Scientist: The surface this nanobody covers combines a strand, nearby loops and the end of a helix on a head-tail adaptor protein from Erysipelotrichaceae.

The target: MEGEVPVRYDTRVELIHQEPGAYDPLTGNYADAVEVSKTVWADVTDTGLQEKALIGGKAGEDSRTVRLQQKPDFQFEKVCIDGKLYQIDTVRRYRIRETLYVSRVST

The starting binder: QVQLVESGGGLVQPGGSLRLSCAASGFTLRNYIMSWVRQAPGEGFEWVSSIGGLGNTRDGDSAKGRFTTSRDDAKNTLYLQMSNLQPEDTGVYYCATGDGFYYDGEYDSWGQGTQVTVSS

Predicted complex (target, then binder):
């Protein structure tokens, strides 16, 4: 296929699962949220304007396309790339692979 | 194991409406691109509609203006609201993981289908 670029999977990415902390009825407070993560190797590129339009993303938004070698066997809601936190907008799954379309979480 | 179960099909008269459901189990459909695909008797598969994680939809020519795809992530369920049904909409309707959004799109998992028959 024309335009096919080799996917190199050379970027470390953290897949992050976060659960709210348990409520403690004795104190009336919630414990701190529990974060569990798994580091995987992925191919990461900037999401182009045509792709953003297809997935409903906003122009000017910091958006990345994260390609995983395998479907993760790990629940996660956020992704960390190079110290920056991204939320998952759309997941494309086919055969053994997943592609995550993610956007920067506002601070 | 991923399982998709379609329901809500039936016999309707021309001009009628139906809402199809697709209950997912074995994975959480939140954020995944999901599609509706149909097959008329003796025909190949025809892409009907797809929905992305942000709620955006793309519709095939047969669906434009008449069908609305939606999802309820809390119920892990995909819906297809069909209106103004015509005899050419007759067929088996499937939901699938994967899409017709992309040029080289491919469906990964799909259900058994639900029959829609539009006849007077």
């Amino acid at each position: 296929m024309e335009g096919e670029v080799p996917v190199r999977y050379d970027t470390r990415v953290e897949l992050i699962h976060q659960e709210p902390g348990a409520y403690d009825p004795l104190t009336g407070n919630y414990a701190d949220a529990v974060e569990v993560s798994k580091t995987v190797w992925a191919d990461v590129t900037d999401t182009g304007l045509q792709e953003k339009a297809l997935i409903g993303g906003k122009a000017g938004e910091d958006s990345r396309t994260v390609r995983l070698q395998q479907k993760p066997d790990f629940q996660f809601e956020k992704v960390c790339i190079d110290g920056k936190l991204y939320q998952i907008d759309t997941v494309r799954r086919y055969r053994i692979r997943e592609t995550l379309y993610v956007s920067r979480v506002s601070t | 194991q991923v399982q998709l179960v379609e329901s809500g099909g039936g016999l309707v008269q021309p001009g009628g409406s139906l809402r199809l459901s697709c209950a997912a189990s074995g994975f959480t459909l939140r954020n995944y691109i999901m599609s509706w695909v149909r097959q008329a008797p003796g025909e190949g598969f025809e892409w009907v509609s797809s929905i992305g994680g942000l709620g955006n939809t793309r519709d095939g020519d047969s669906a434009k203006g008449r069908f609305t795809t939606s999802r309820d992530d809390a119920k892990n369920t995909l819906y297809l609201q069909m209106s103004n049904l015509q005899p050419e909409d007759t067929g088996v309707y499937y939901c699938a993981t994967g899409d017709g959004f992309y040029y080289d799109g491919e469906y990964d998992s799909w259900g058994q289908g639900t029959q829609v028959t539009v006849s007077s």

Colleague: All structures and outcomes here are computed, not measured. Numbering runs sequentially along each chain, without an antibody scheme. CDR1 lies along the target's Ile88 to Arg93 strand, CDR2 reaches the helix end, and CDR3 covers the region around target Arg92.

Scientist: The backbone of binder Gly53 hydrogen-bonds to target Thr90, while Tyr102 in CDR3 rests against target Glu51, Leu54, Arg92 and Tyr101. Is binding gained or reduced with Gly53Arg+Tyr102Ile?

Colleague: Greatly reduced, by prediction. The mutant has no reliable placement, so its contacts are unknown. Arginine may crowd the strand, or isoleucine may poorly replace the ring.

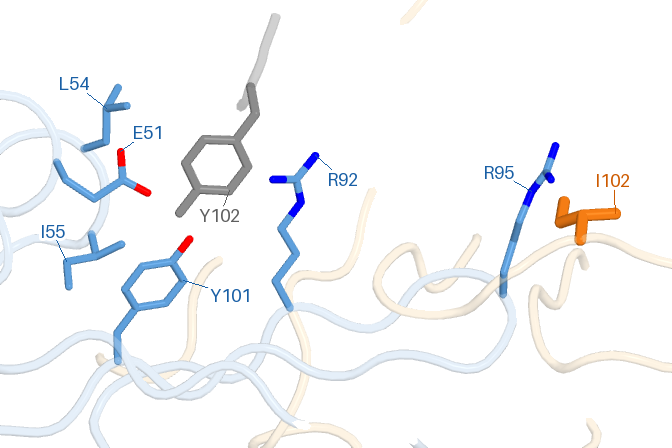
Tyr102Ile, overlaid on the earlier pose, with the old side chain gray, the new one orange, and target residues including Glu51 and Arg92 blue. These views use one predicted model apiece and draw its polar contacts as dashes; some don't hold up in repeat predictions, and the text doesn't count them.

Scientist: In CDR2, Gly52 grazes target Thr90, and the binder's own Leu54 lies against target Gly56 and Asp89. What does Gly52Asn+Leu54Phe do to binding?

Colleague: Predicted binding becomes much weaker, with no dependable pose. A rigid ring may fit badly where leucine sits, though either change could be responsible.

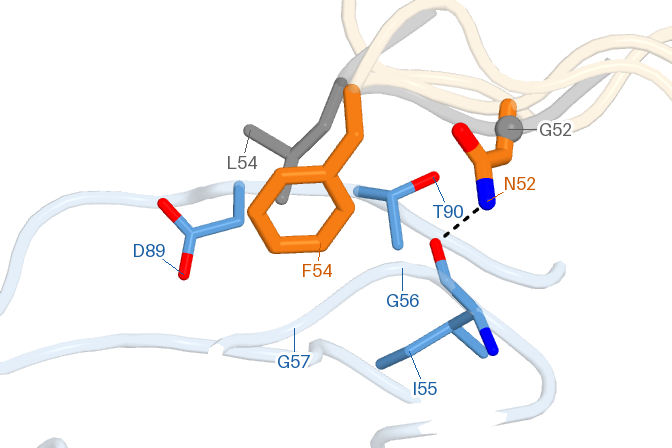
Gly52Asn+Leu54Phe beside target Gly56, Asp89 and Thr90.

Scientist: Binder Asn31 touches target Ile88 and hydrogen-bonds to its backbone and Val91's. Binder Asn56 bonds to target Leu54's backbone and touches Ile55 and Gly56. Does Asn31Ser+Asn56Ala help or harm?

Colleague: It harms predicted binding. The new contacts are uncertain, but shorter side chains probably fall short of the backbone groups the amides reach.

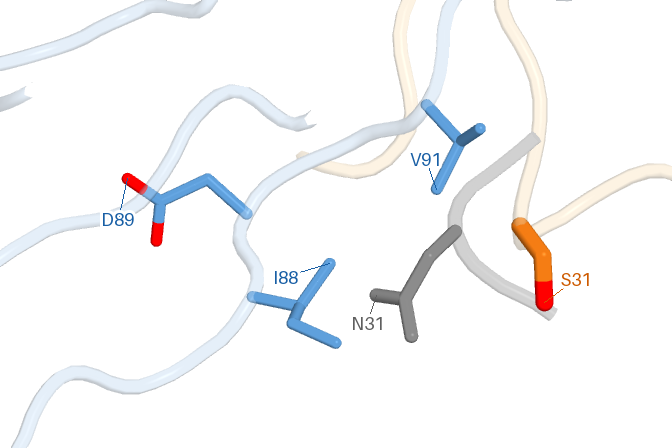
Asn31Ser near target Ile88, Asp89 and Val91.

Scientist: Take binder Gly52, by target Thr90, and binder Leu54, on target Gly56 and Asp89. Does Gly52Asn+Leu54Asp weaken or strengthen the grip?

Colleague: It weakens the modelled grip severely, leaving the pose unresolved. Aspartate could be repelled by target Asp89, although Gly52Asn again clouds the cause.

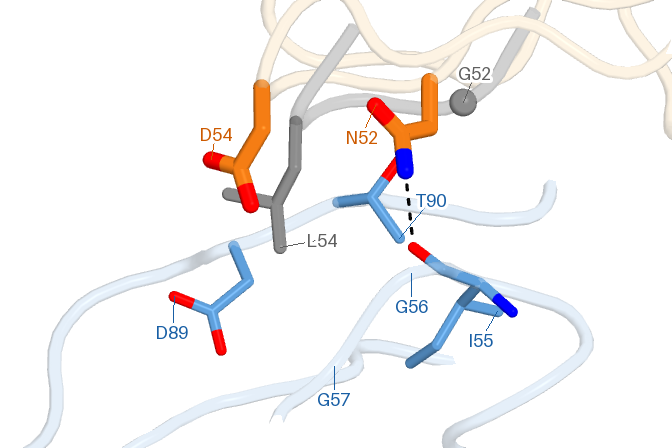
Gly52Asn+Leu54Asp with target Gly56, Asp89 and Thr90.

Scientist: Binder Tyr32 lies on target Val91 and Arg93, hydrogen-bonding to Arg93 and Glu98. Binder Tyr102 covers the target's Glu51 and Arg92 patch. Is binding gained or reduced with Tyr32Asn+Tyr102Phe?

Colleague: Sharply reduced in the prediction, with no trustworthy arrangement. Losing one ring and both hydroxyls plausibly costs packing and hydrogen bonds.

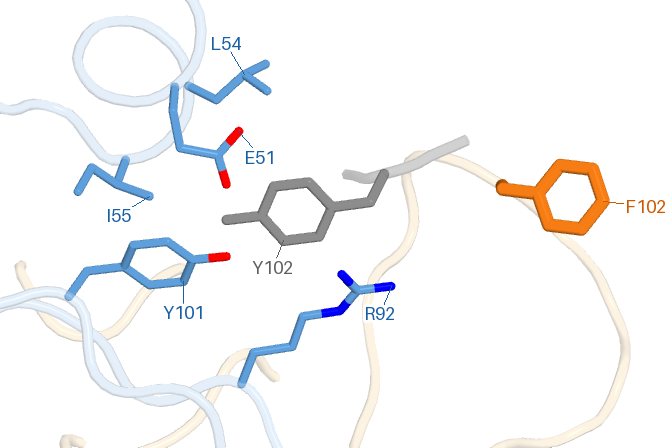
Tyr102Phe, overlaid on the earlier pose, near target Glu51, Arg92 and Tyr101.

Scientist: What follows from Leu54Phe+Tyr102Phe, replacing the binder's leucine against target Asp89 and its tyrosine against target Arg92?

Colleague: Much weaker binding is expected, and the contacts cannot be assigned. Both changes appear in earlier losing pairs, but neither appears alone.

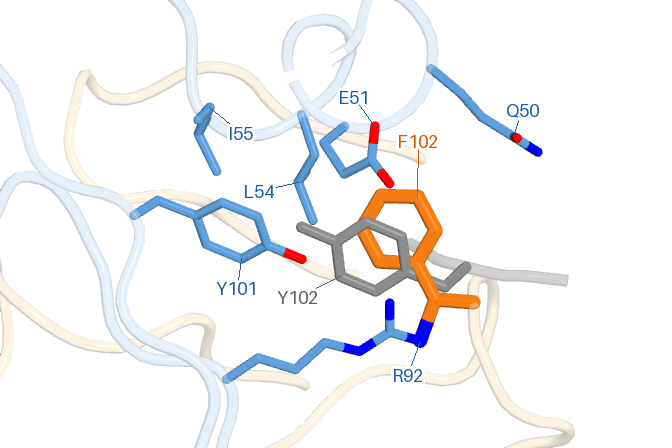
Tyr102Phe among target Glu51, Leu54, Arg92 and Tyr101.

Scientist: Binder Asn56 bonds to the target's helix end, and Asp99 in CDR3 just brushes target Arg92. Tell me plainly whether Asn56Arg+Asp99Gln helps or harms.

Colleague: It harms predicted binding badly. Without a clear pose, I can only suggest a lost backbone bond and less negative charge near target Arg92.

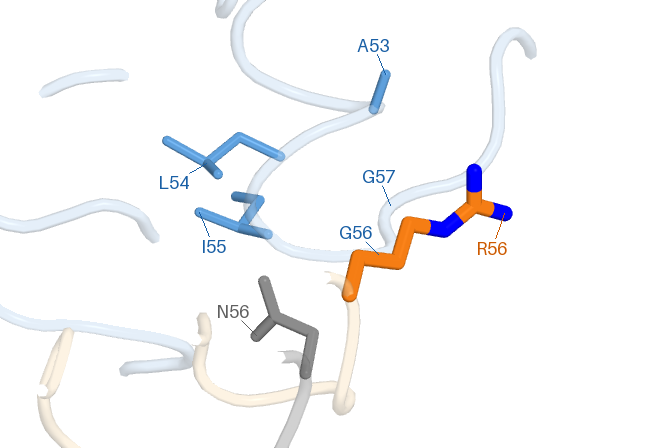
Asn56Arg beside target Ala53, Leu54, Ile55 and Gly56.

Scientist: Binder Gly52 and Phe101 make only glancing contact with target Thr90 and Leu54, respectively. Does Gly52Asp+Phe101Asn weaken or strengthen the grip?

Colleague: It weakens the computed grip greatly, so the starting binder remains the best design so far. No placement is convincing. Small polar groups may suit the hydrophobic helix end poorly.

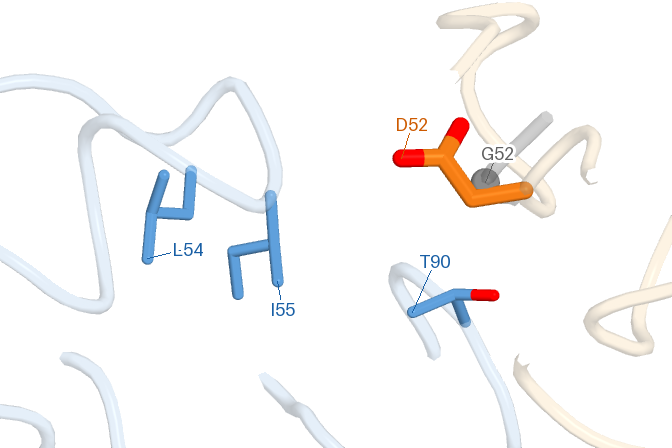
Gly52Asp near target Leu54, Ile55 and Thr90.

Scientist: Binder Gly52 skims target Thr90, and Tyr103 in CDR3 has no consistent target contact. Is binding gained or reduced with Gly52Tyr+Tyr103Glu?

Colleague: Gained, by a large predicted margin, and both changes carry forward. Tyr52 nestles against target Leu54 and Ile55, and binder Ile33 adds packing with target Val91. Glu103 finds no steady partner. The ring covering hydrophobic side chains is the likelier explanation, though the pair does not isolate it.

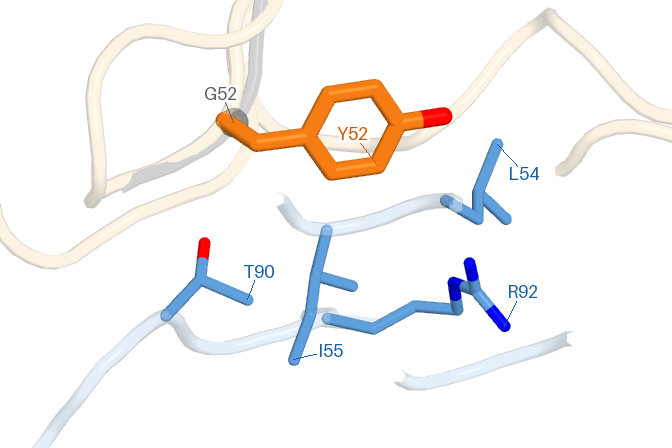
Gly52Tyr with target Leu54, Ile55, Thr90 and Arg92.

Scientist: Binder Tyr52 now covers target Leu54 and Ile55, and Arg58 in CDR2 also meets that leucine. What consequence does Tyr52Arg+Arg58Ser have?

Colleague: Predicted binding becomes stronger, making this the best design so far. Arg52 keeps both contacts and adds a hydrogen bond to target Leu54's backbone, while Ser58 hardly reaches that residue. Arginine may suit a helix end because its long stem packs while its tip bonds to an exposed carbonyl. Serine's share is unknown.

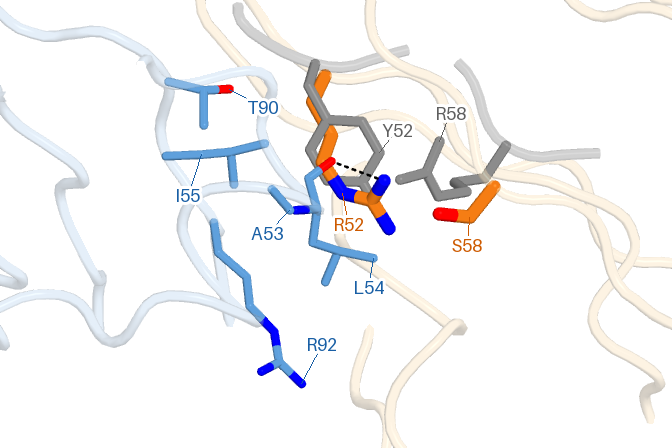
Tyr52Arg+Arg58Ser beside target Leu54, Ile55 and Thr90.

Scientist: Binder Leu54 still meets target Gly56 and Asp89, while binder Tyr102 now hydrogen-bonds to target Glu51 and leans on Arg92. Does Leu54Phe+Tyr102Leu help or harm?

Colleague: It does heavy harm to modelled binding, and the pose is uncertain. Leucine cannot supply tyrosine's hydrogen bond, and phenylalanine may again fit poorly.

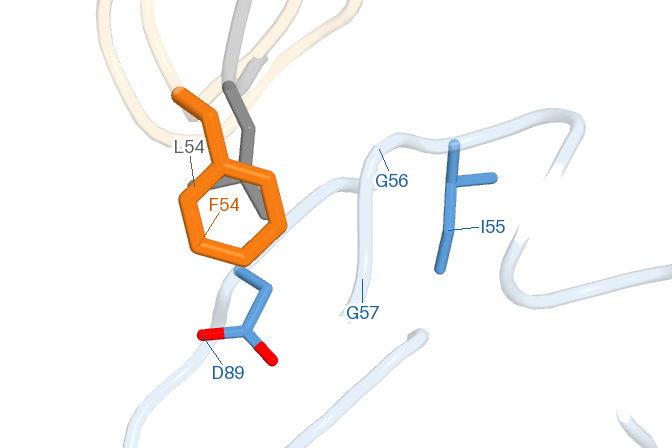
Leu54Phe near target Ile55, Gly56, Gly57 and Asp89.

Scientist: With binder Gly53 bonded to target Thr90, and binder Tyr102 to target Glu51, does Gly53Asn+Tyr102Arg weaken or strengthen the grip?

Colleague: It weakens the expected grip drastically, giving no reliable contacts. Position 53 may lack room for a side chain, and the new arginine could repel target Arg92.

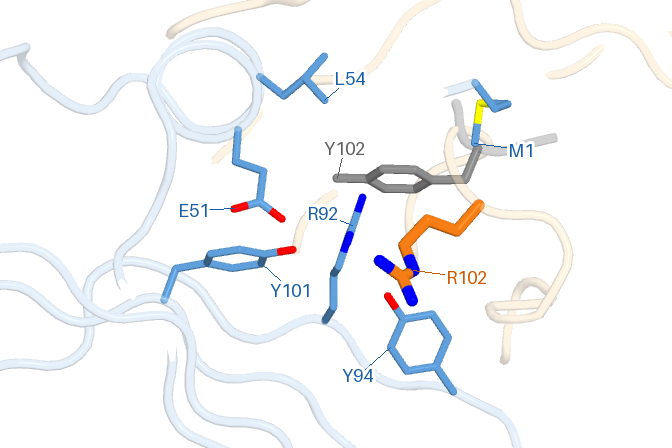
Tyr102Arg among target Glu51, Leu54, Arg92 and Tyr101.

Scientist: Binder Arg52 holds the helix end. Glu106 in CDR3 touches target Tyr94 and Arg95, forming a salt bridge with Arg95 and a hydrogen bond to its backbone. Is binding gained or reduced with Arg52Pro+Glu106Ile?

Colleague: Greatly reduced, as computed, with no settled pose. Neither new side chain can make those polar bonds, and proline may also distort CDR2.

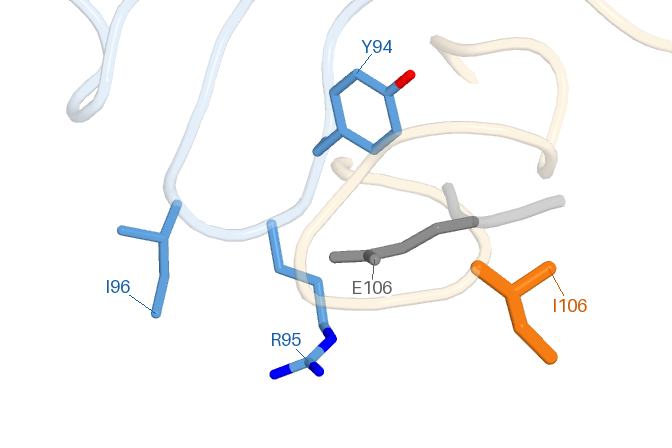
Glu106Ile, overlaid on the earlier pose, beside target Tyr94, Arg95 and Ile96.

Scientist: In the best design so far, Asn31 just pairs backbones with target Val91, and Gly105 in CDR3 grazes target Arg92. What does Asn31Arg+Gly105His do to binding?

Colleague: Binding is predicted to strengthen, and both changes stay. Arg31 keeps that pairing, packs against target Val91, and hydrogen-bonds to target Phe76's backbone and, through its own backbone, to Thr90. His105 has no lasting contact, but binder Asp104 regains the salt bridge to target Arg92 seen in the starting design. Arginine's reach may explain the gain, though histidine could contribute indirectly.

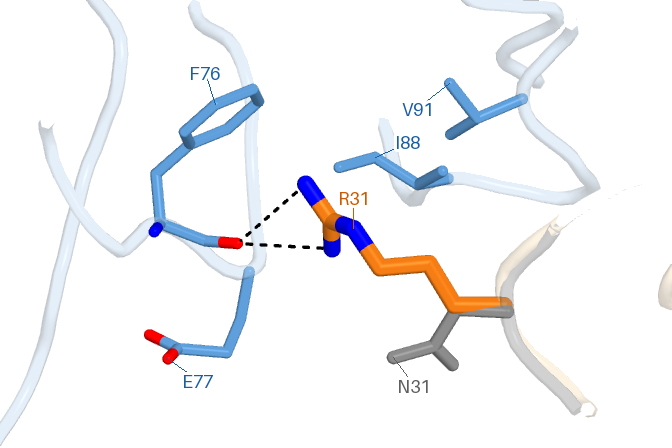
Asn31Arg with target Phe76, Glu77, Ile88 and Val91.

Scientist: Binder Leu54 rests on target Asp89, and binder Tyr102 engages target Glu51 and Arg92. Tell me whether Leu54Glu+Tyr102Trp helps or harms.

Colleague: It harms predicted binding severely, leaving the placement doubtful. Glutamate may be repelled by target Asp89, and tryptophan is bulkier and lacks the hydroxyl.

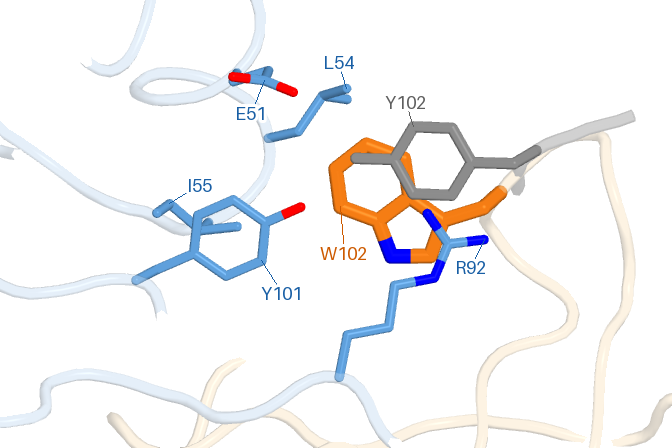
Tyr102Trp near target Glu51, Leu54, Arg92 and Tyr101.

Scientist: Binder Arg31 bonds to target Phe76, Thr90 and Val91. Binder Asn56 now bonds to target Ala53's backbone and touches Leu54 and Gly56 there. Does Arg31Glu+Asn56Tyr weaken or strengthen the grip?

Colleague: It weakens the modelled grip greatly, with no credible pose. Glutamate's side chain cannot donate a hydrogen bond to a carbonyl, and tyrosine may crowd the helix end.

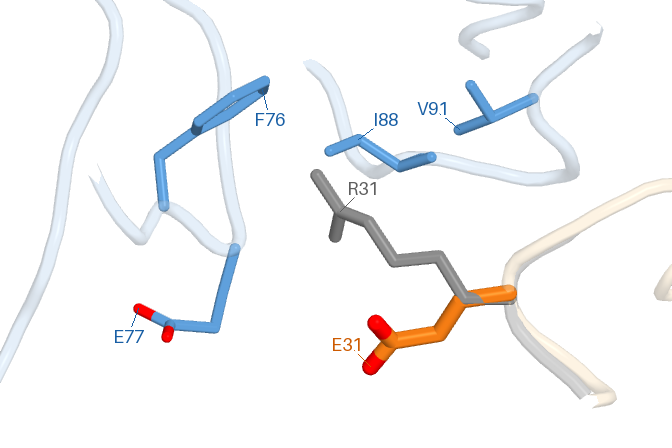
Arg31Glu, overlaid on the earlier pose, near target Phe76, Glu77, Ile88 and Val91.

Scientist: Which design comes out best overall?

Colleague: The one carrying Asn31Arg+Gly52Arg+Arg58Ser+Tyr103Glu+Gly105His, with a confidently modelled interface and far better predicted binding than the start.

Its sequence: QVQLVESGGGLVQPGGSLRLSCAASGFTLRRYIMSWVRQAPGEGFEWVSSIRGLGNTSDGDSAKGRFTTSRDDAKNTLYLQMSNLQPEDTGVYYCATGDGFYEDHEYDSWGQGTQVTVSS

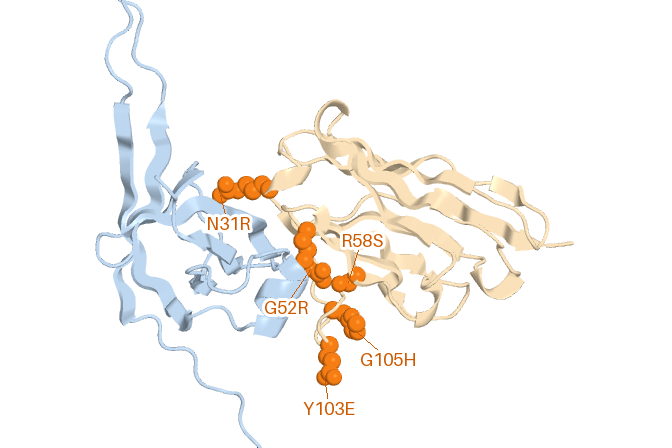
The final complex, with the target pale blue, the binder pale orange, and side chains differing from the start as orange spheres.

Scientist: What does this target want from a binder?

Colleague: The predictions favor a long hydrogen-bond donor at binder position 31, with Tyr32 and Ile33 packing along the target strand. At binder position 52, they favor a large side chain covering target Leu54 and Ile55, preferably arginine, which also bonds to the backbone. Nearby, they favor keeping the binder's tiny Gly53, aliphatic Leu54 and amide-bearing Asn56.

In CDR3, they favor Tyr102's ring and hydroxyl against target Arg92 and Glu51, plus acidic side chains: Asp104, Glu106 and Asp108 meet target Arg92, Arg95 and Lys71, respectively.

They disfavor mutants that replace binder Gly53, Leu54, Asn56 or Tyr102, put acids at 31 or 52, or put asparagine or proline at 52. Because every mutant carries two changes, each single-position preference remains an inference.